# Mutating a minibinder against MxaD

A single tyrosine sits among valines, histidines and charged side chains on a patch of MxaD, a protein from Pseudomonadota. This patch, formed mostly by strands, was the site for a helical minibinder of 63 residues. Every structure and every effect on binding described here was computed, and none was measured in the laboratory.

Target sequence, possibly one domain of the protein: MLETRLSVDLGSPATRVWEVTGSFNGLPDWHPWVDSSVLEPASGGVGRRVVIVGGASGRRELVERLVYYDATAREYAYAIVGGTAPPFVDYVGHLRVVPRGVDRCVFEFHARFNAAPGRTDTEARERIRSFYEAGLSNLPRLFGA

Starting binder: MSYEDLTPEMKRFVDRVRRFLEKNKEAVEEAIEAGDEEELEDALEYHDFPMEIFAEELEELLQ

Folding the sequences together gives this model.
Amino acid sequence: MLETRLSVDLGSPATRVWEVTGSFNGLPDWHPWVDSSVLEPASGGVGRRVVIVGGASGRRELVERLVYYDATAREYAYAIVGGTAPPFVDYVGHLRVVPRGVDRCVFEFHARFNAAPGRTDTEARERIRSFYEAGLSNLPRLFGA
Amino acid sequence: MSYEDLTPEMKRFVDRVRRFLEKNKEAVEEAIEAGDEEELEDALEYHDFPMEIFAEELEELLQ
Repeated sequence: MLETRLSVDLGSPATRVWEVTGSFNGLPDWHPWVDSSVLEPASGGVGRRVVIVGGASGRRELVERLVYYDATAREYAYAIVGGTAPPFVDYVGHLRVVPRGVDRCVFEFHARFNAAPGRTDTEARERIRSFYEAGLSNLPRLFGA
Repeated sequence: MSYEDLTPEMKRFVDRVRRFLEKNKEAVEEAIEAGDEEELEDALEYHDFPMEIFAEELEELLQ
């Protein structure tokens, strides 16, 4: 089982960052590689169909199912259940906004996954890391460093 | 020891775990009612990752 964890310290209150990043269908509003997100049913739960156009892999779609959502703790988890086949499988991701006093917070991404059949651990890890880095690098522009 | 005796930080952690477990229970119950074997397997499988996160954070709180 592989993991990727990235975080960034932000110059805004957790509640302000959560208002944007805590919207399950709002990924295009802050992740610069994401072209669109549309809610749809997935595996008997709430899903999002996400079109990604940034990065080296070209245009692709993912269908992600919401696993749980907690606005009080400012976190949610999700799983990839369909779309363009990436170099990884068994993906579950976690997003959380953690306060650091009244005027600052940390945004955290954490994923657990395996390399897809015929792919290396490095390929799987790099695909996820690059997407996470693209999103996290944009957050200081929106919310301050 | 009871919930009321916990520190505020520990109360927030316990409340977070309780909310997750309630949502997972709801998902399992809905899958059973619908007879949806795939959805039941998904609800059970997805439980493990959040629980690993909670266990890791509990260890840090108890340092």

The starting binder had no reliable modelled position on MxaD. Each mutant was built from, and compared with, the best design so far, called the current lead. Mutations were always in the binder.

## Tryptophan in place of Arg16 and Glu57

Arg16 lay in the binder's first helix and Glu57 in its second, neither with any dependable contact. With tryptophan at both positions, the mutant was predicted to bind worse. It too lacked a credible pose, so no contacts could explain the drop.

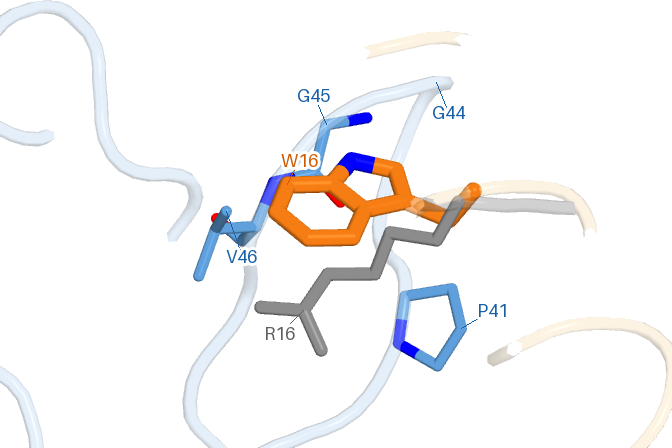
Tryptophan in place of Arg16, with the old binder laid onto the new pose, the old side chain gray, the new one orange and target Pro41, Gly44, Gly45 and Val46 blue. Only one of the repeated predictions is pictured each time, with dashes for its possible hydrogen bonds; only those that persist from model to model count as bonds in the text.

## Tryptophan in place of Phe49, arginine in place of Pro50

These neighbours in the second helix also had no contacts that could be trusted. The modelled interaction became far stronger, and this mutant became the current lead.

Trp49 packed against the target's Val92, His94, His110, Ala111 and Arg112. Arg50 formed a salt bridge with target Glu75 and both packed on and hydrogen-bonded to His94. The broad indole ring plausibly suited the sheet's surface, while removing proline may have steadied the helix. Neither mutation could be credited alone.

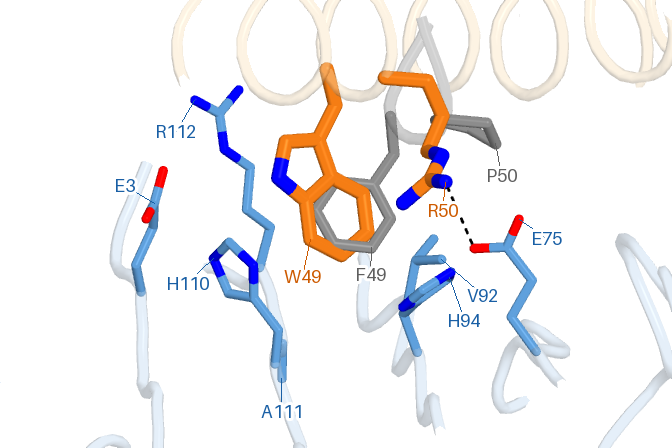
Tryptophan in place of Phe49 and arginine in place of Pro50, with target Glu75, Val92, His94, His110, Ala111 and Arg112.

## Glutamine in place of Arg16 and Arg19

In the first helix, Arg16 formed a salt bridge with target Glu75 and packed on Ala73 and Arg96, despite sharing the latter's charge. Arg19 paired with target Asp70 and lay against Thr72. Predicted binding was worse with the glutamines. Gln16 kept only Ala73, and Gln19 merely grazed the target. Neutral amides cannot form salt bridges, which probably mattered beside these two acids.

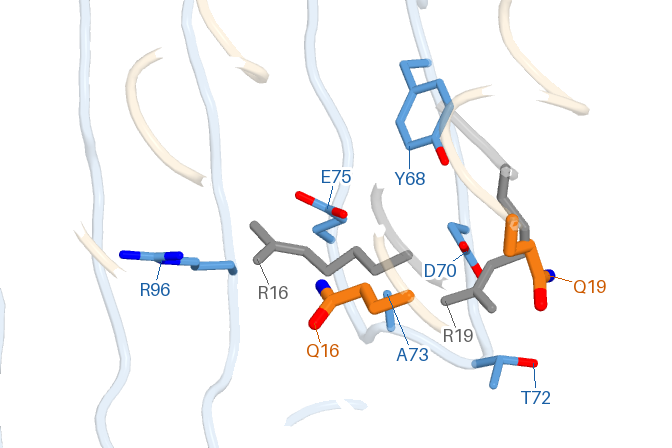
Glutamine in place of Arg16 and Arg19, with target Asp70, Thr72, Ala73, Glu75 and Arg96.

## Phenylalanine in place of Glu57

Glu57, late in the second helix, formed a salt bridge with target Arg96. This mutant was predicted to bind far worse, and its placement became uncertain. An uncharged ring could not replace the ion pair, suggesting that the acid helped hold the binder in position.

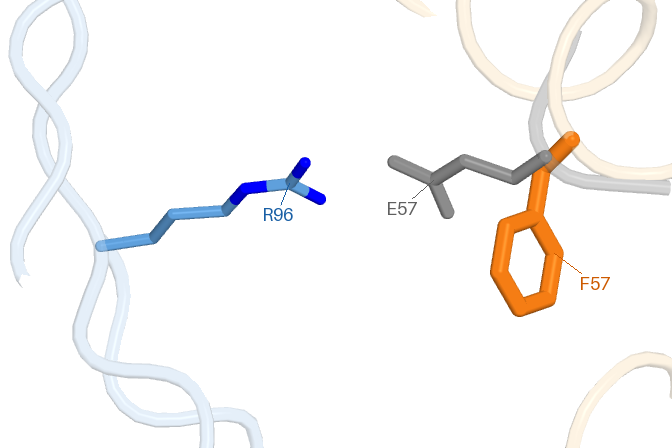
Phenylalanine in place of Glu57, with target Arg96.

## Alanine in place of Arg12, arginine in place of His47

Neither Arg12 in the first helix nor His47 in the second touched the target consistently. The modelled interaction got stronger, and both mutations joined the current lead. The new residues made no steady contacts either, leaving the gain unexplained at the interface. Alanine and arginine both favor helices, so an effect on the binder's own fold was possible.

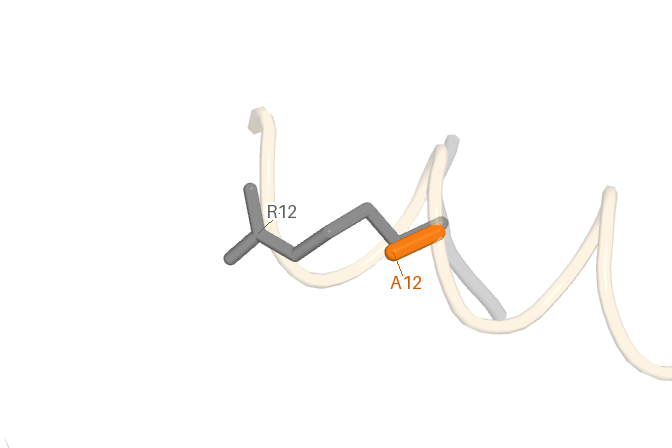
Alanine in place of Arg12, with no target residue near enough to draw.

## Isoleucine in place of Lys23

Lys23 of the first helix rested against the target's Tyr68. With isoleucine there, the binder was predicted to bind worse. Ile23 still packed on Tyr68, but the binder's Arg50 lost its hydrogen bond to His94, while a few contacts formed elsewhere. A long, flexible, charged side chain may have suited this spot better than a branched hydrocarbon.

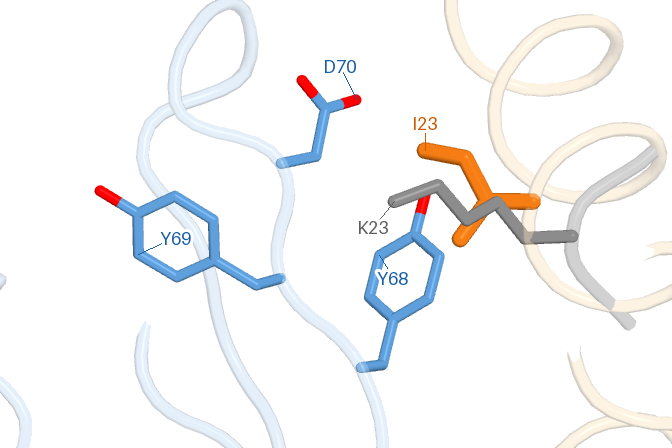
Isoleucine in place of Lys23, with target Tyr68, Tyr69 and Asp70.

## Tryptophan in place of Glu39

Glu39, in the second helix, only brushed target Arg65. Predicted binding stayed about the same, and the mutation was not kept. Trp39 packed on target Ser43 and Gly44, and the binder's Asp42 paired with Arg65. These added contacts at the rim apparently brought no net benefit.

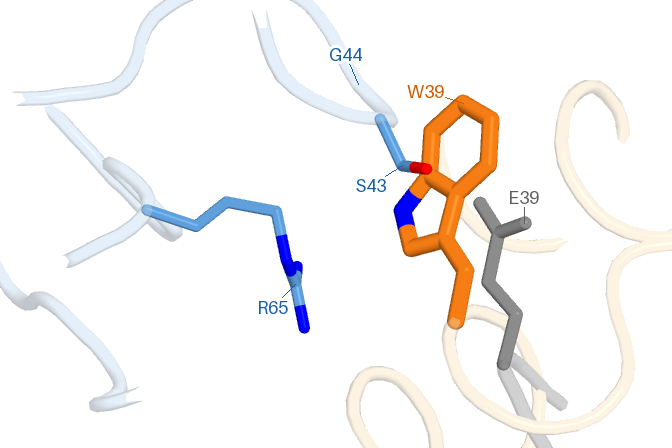
Tryptophan in place of Glu39, with target Ser43, Gly44 and Arg65.

## Tyrosine in place of Arg16, valine in place of Lys23

Arg16 had its salt bridge to target Glu75, and Lys23 its packing on Tyr68. The modelled interaction weakened. Tyr16 packed on Ala73 and hydrogen-bonded to Glu75, and Val23 still touched Tyr68, but the backbone hydrogen bond between binder Phe20 and Tyr68 disappeared. Trading an ion pair for a neutral hydrogen bond may have been costly, although valine could equally have been responsible.

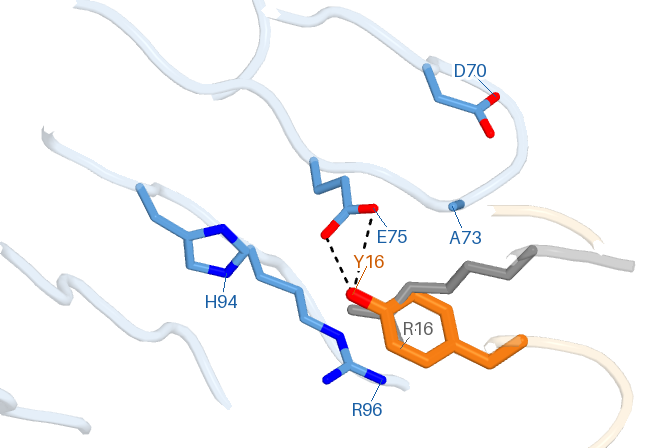
Tyrosine in place of Arg16, with target Asp70, Ala73, Glu75, His94 and Arg96.

## Threonine in place of Ala27

Ala27 sat in the first helix with no lasting target contact. The mutant was predicted to bind about as well as the current lead, which was retained. Thr27 made no steady contact either, so the interface was probably indifferent to this small change.

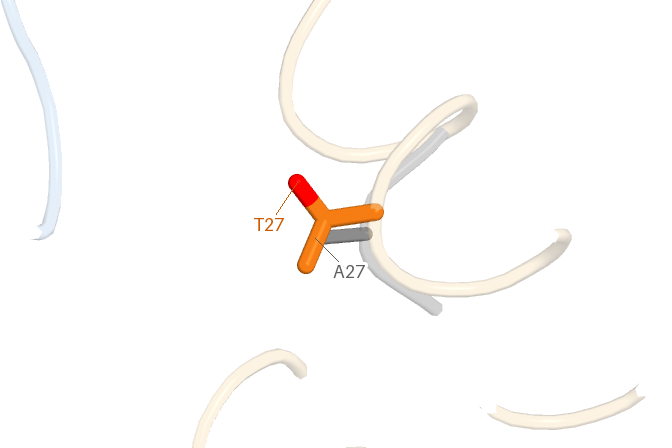
Threonine in place of Ala27, with no target residue within drawing range.

## Methionine in place of Leu44, glutamate in place of Trp49

In the second helix, Leu44 made no consistent contact, whereas Trp49 covered target Val92, His110, Ala111 and Arg112. The modelled interaction became far weaker, and no dependable pose remained. Swapping a large ring for a carboxylate over partly nonpolar surface was the likelier cause, though methionine might also have disturbed the binder's fold.

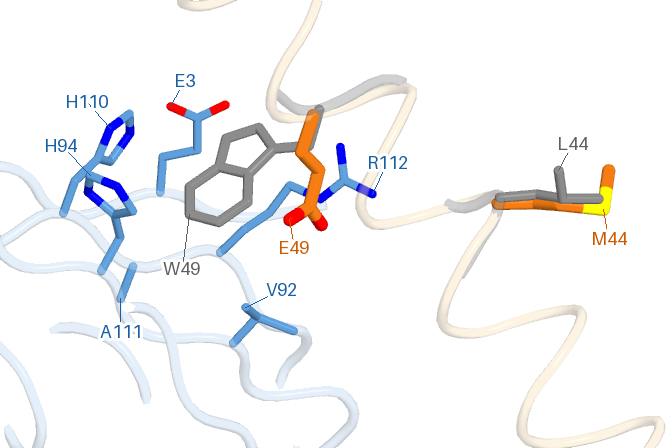
Glutamate in place of Trp49 and methionine in place of Leu44, laid onto the earlier pose, with target Val92, His110, Ala111 and Arg112.

## Asparagine in place of Arg50

Arg50 engaged both Glu75 and His94 of the target. On its own, this mutation was predicted to make binding worse. Asn50 hardly reached His94 and lost the salt bridge altogether, presumably because it was both shorter and uncharged.

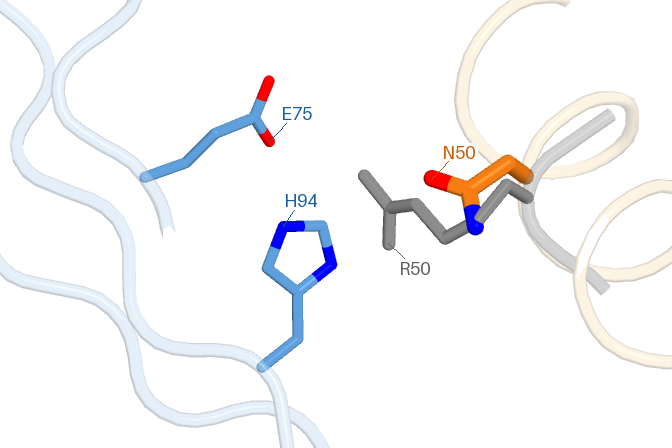
Asparagine in place of Arg50, with target Glu75 and His94.

## Lysine in place of Arg16, asparagine in place of Arg50

Both arginines formed salt bridges with target Glu75, and Arg50 also held His94. The modelled interaction was weaker. Lys16 packed on Ala73 and stayed near the like-charged Arg96 without pairing with Glu75, while Asn50 had no steady partner. Positive charge alone thus seemed insufficient to keep the bridge from position 16. Since asparagine had already lowered predicted binding by itself, lysine's share was unclear.

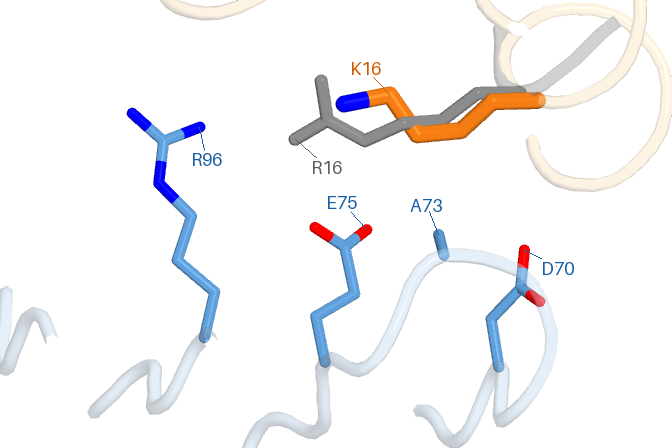
Lysine in place of Arg16, with target Asp70, Ala73, Glu75 and Arg96.

## Leucine in place of Arg19, isoleucine in place of Glu57

Arg19 paired with target Asp70 and Glu57 with target Arg96, one salt bridge from each helix. The mutant was predicted to bind far worse, and it adopted a different pose. Leu19 had no regular contact, and Ile57 just skimmed target Ser43. Losing both ion pairs probably removed the charge pattern that oriented the binder.

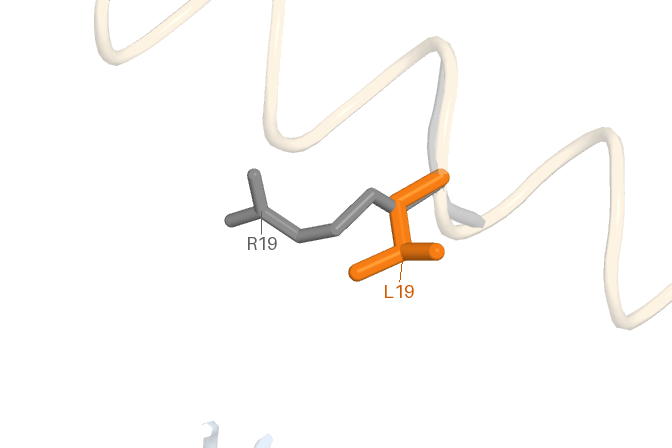
Leucine in place of Arg19, with the old binder laid onto the new pose and no target residue close enough to show.

## Phenylalanine in place of Tyr46

Tyr46, in the second helix, packed on target Val67, Tyr68, Ala77 and Val92. Removing its hydroxyl gave a mutant predicted to bind better, which became the current lead. Phe46 touched the same residues, so the gain did not come from new partners. This patch was largely nonpolar, and a plain ring probably avoided the cost of burying a hydroxyl there.

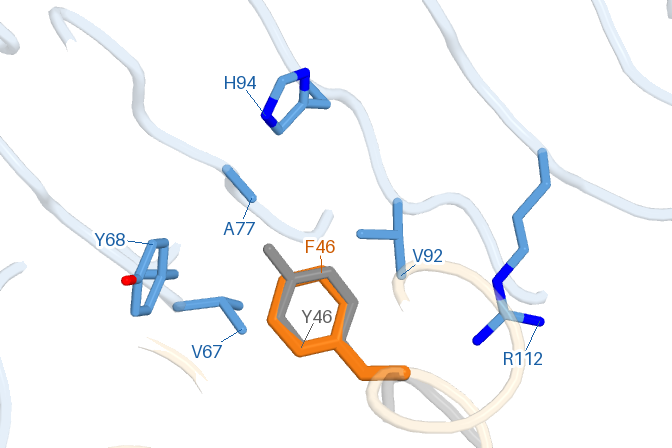
Phenylalanine in place of Tyr46, with target Val67, Tyr68, Ala77 and Val92.

## Glutamine in place of Arg16, asparagine in place of Phe20

Arg16 still paired with target Glu75, while Phe20, a helical turn away, packed on Tyr68 and made a backbone hydrogen bond with it. The modelled interaction got weaker. Gln16 hydrogen-bonded to Glu75, and Asn20 both touched and hydrogen-bonded to Tyr68. However, binder Phe46 lost Val67 and Arg50 lost His94. The smaller, neutral amides may have let the interface shift, despite some new peripheral contacts.

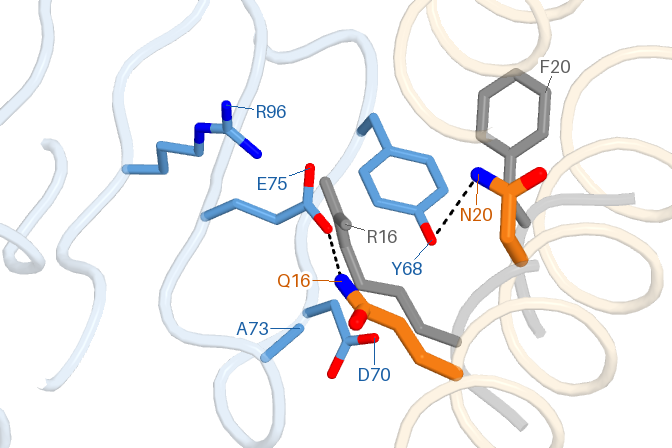
Glutamine in place of Arg16 and asparagine in place of Phe20, with target Tyr68, Ala73, Glu75 and Arg96.

## Lysine in place of Phe20

Phe20 lay against target Tyr68. Predicted binding was far worse with lysine, and the binder could no longer be placed reliably. As with asparagine, a polar side chain had replaced a ring, which suggested that nonpolar packing here supported the interface, the binder's fold or both.

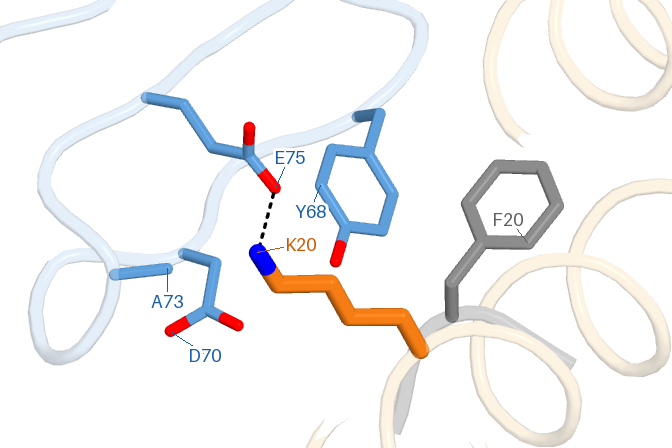
Lysine in place of Phe20, with target Tyr68, Asp70, Ala73 and Glu75.

## Threonine in place of Arg50

In the current lead, Arg50 packed on and hydrogen-bonded to target His94, though it no longer showed the Glu75 salt bridge. The modelled interaction weakened sharply. Thr50 made no steady contact, and a new salt bridge between binder Glu52 and target Arg112 did not compensate. Like asparagine, threonine was probably too short to hold His94.

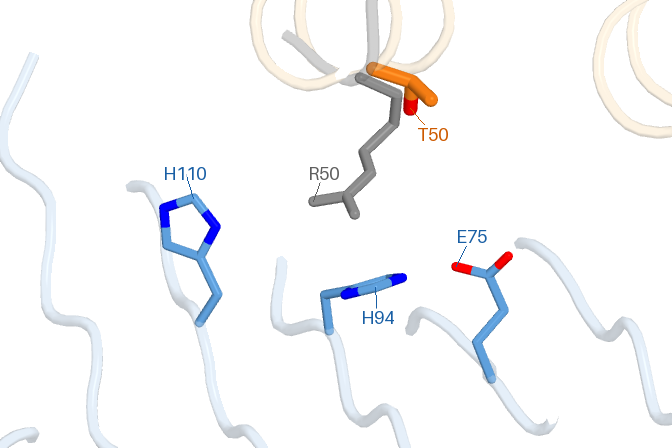
Threonine in place of Arg50, with target Glu75, His94 and His110.

## Tyrosine in place of Glu45 and Arg50

In the second helix, Glu45 formed a salt bridge with target Arg112, and Arg50 held His94. This mutant was predicted to bind far worse. Tyr45 packed on target Met1, while Tyr50 packed on Tyr68 and hydrogen-bonded to Glu75 and His94. Binder Trp49, however, lost Ala111. The missing Glu45 salt bridge or a poorly fitting ring at position 50 may have outweighed the new contacts, but the two effects could not be separated.

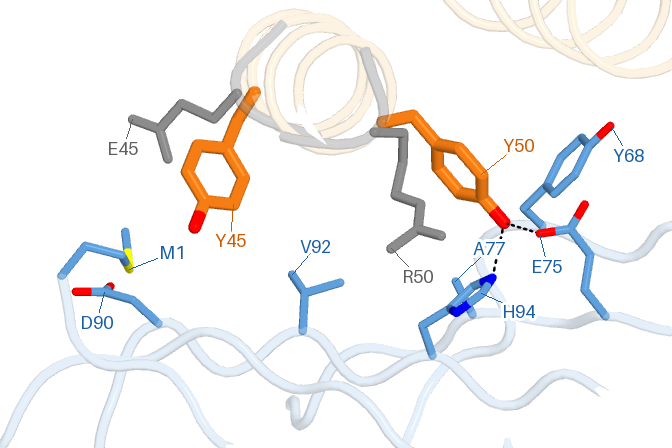
Tyrosine in place of Glu45 and Arg50, with target Met1, Tyr68, Glu75 and His94.

## What MxaD wanted from a binder

The best design carried alanine in place of Arg12, phenylalanine in place of Tyr46, arginine in place of His47, tryptophan in place of Phe49 and arginine in place of Pro50. It had a confidently modelled interface and was predicted to bind far better than the start.

Final binder: MSYEDLTPEMKAFVDRVRRFLEKNKEAVEEAIEAGDEEELEDALEFRDWRMEIFAEELEELLQ

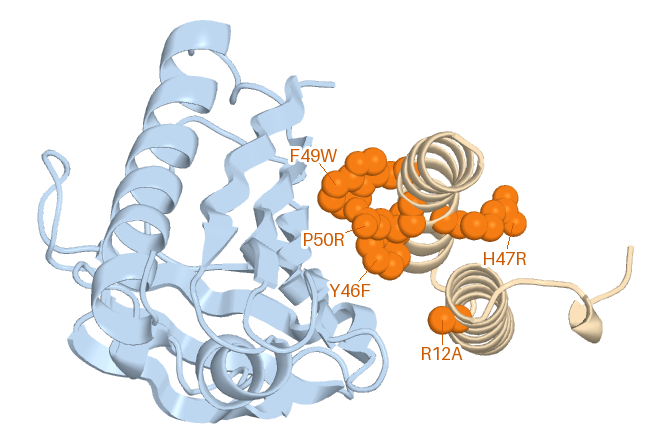
The whole final complex, with the target pale blue, the binder pale orange and the side chains that differ from the start as orange spheres.

The predictions favored an aromatic centre: binder Phe46 on the target's nonpolar patch around Val67 and Val92, Trp49 across Val92, His110, Ala111 and Arg112, and Phe20 against Tyr68. Beside these, they favored arginine at position 50 to reach His94, and lysine over isoleucine at position 23.

Around that centre, they favored complementary charges. Binder Arg16 and Arg19 met target Glu75 and Asp70, while binder Glu45 and Glu57 met target Arg112 and Arg96. Of these, only Glu57 was tested alone. Binder Glu39 and Glu56 also paired with target Arg65 and Arg5 in the final model, although position 39 had tolerated tryptophan.

The predictions argued against charged or small polar side chains at the aromatic positions, a hydroxyl on the ring at position 46, short residues at position 50, and trading the main salt bridges for neutral contacts, even when the replacement touched more of the target.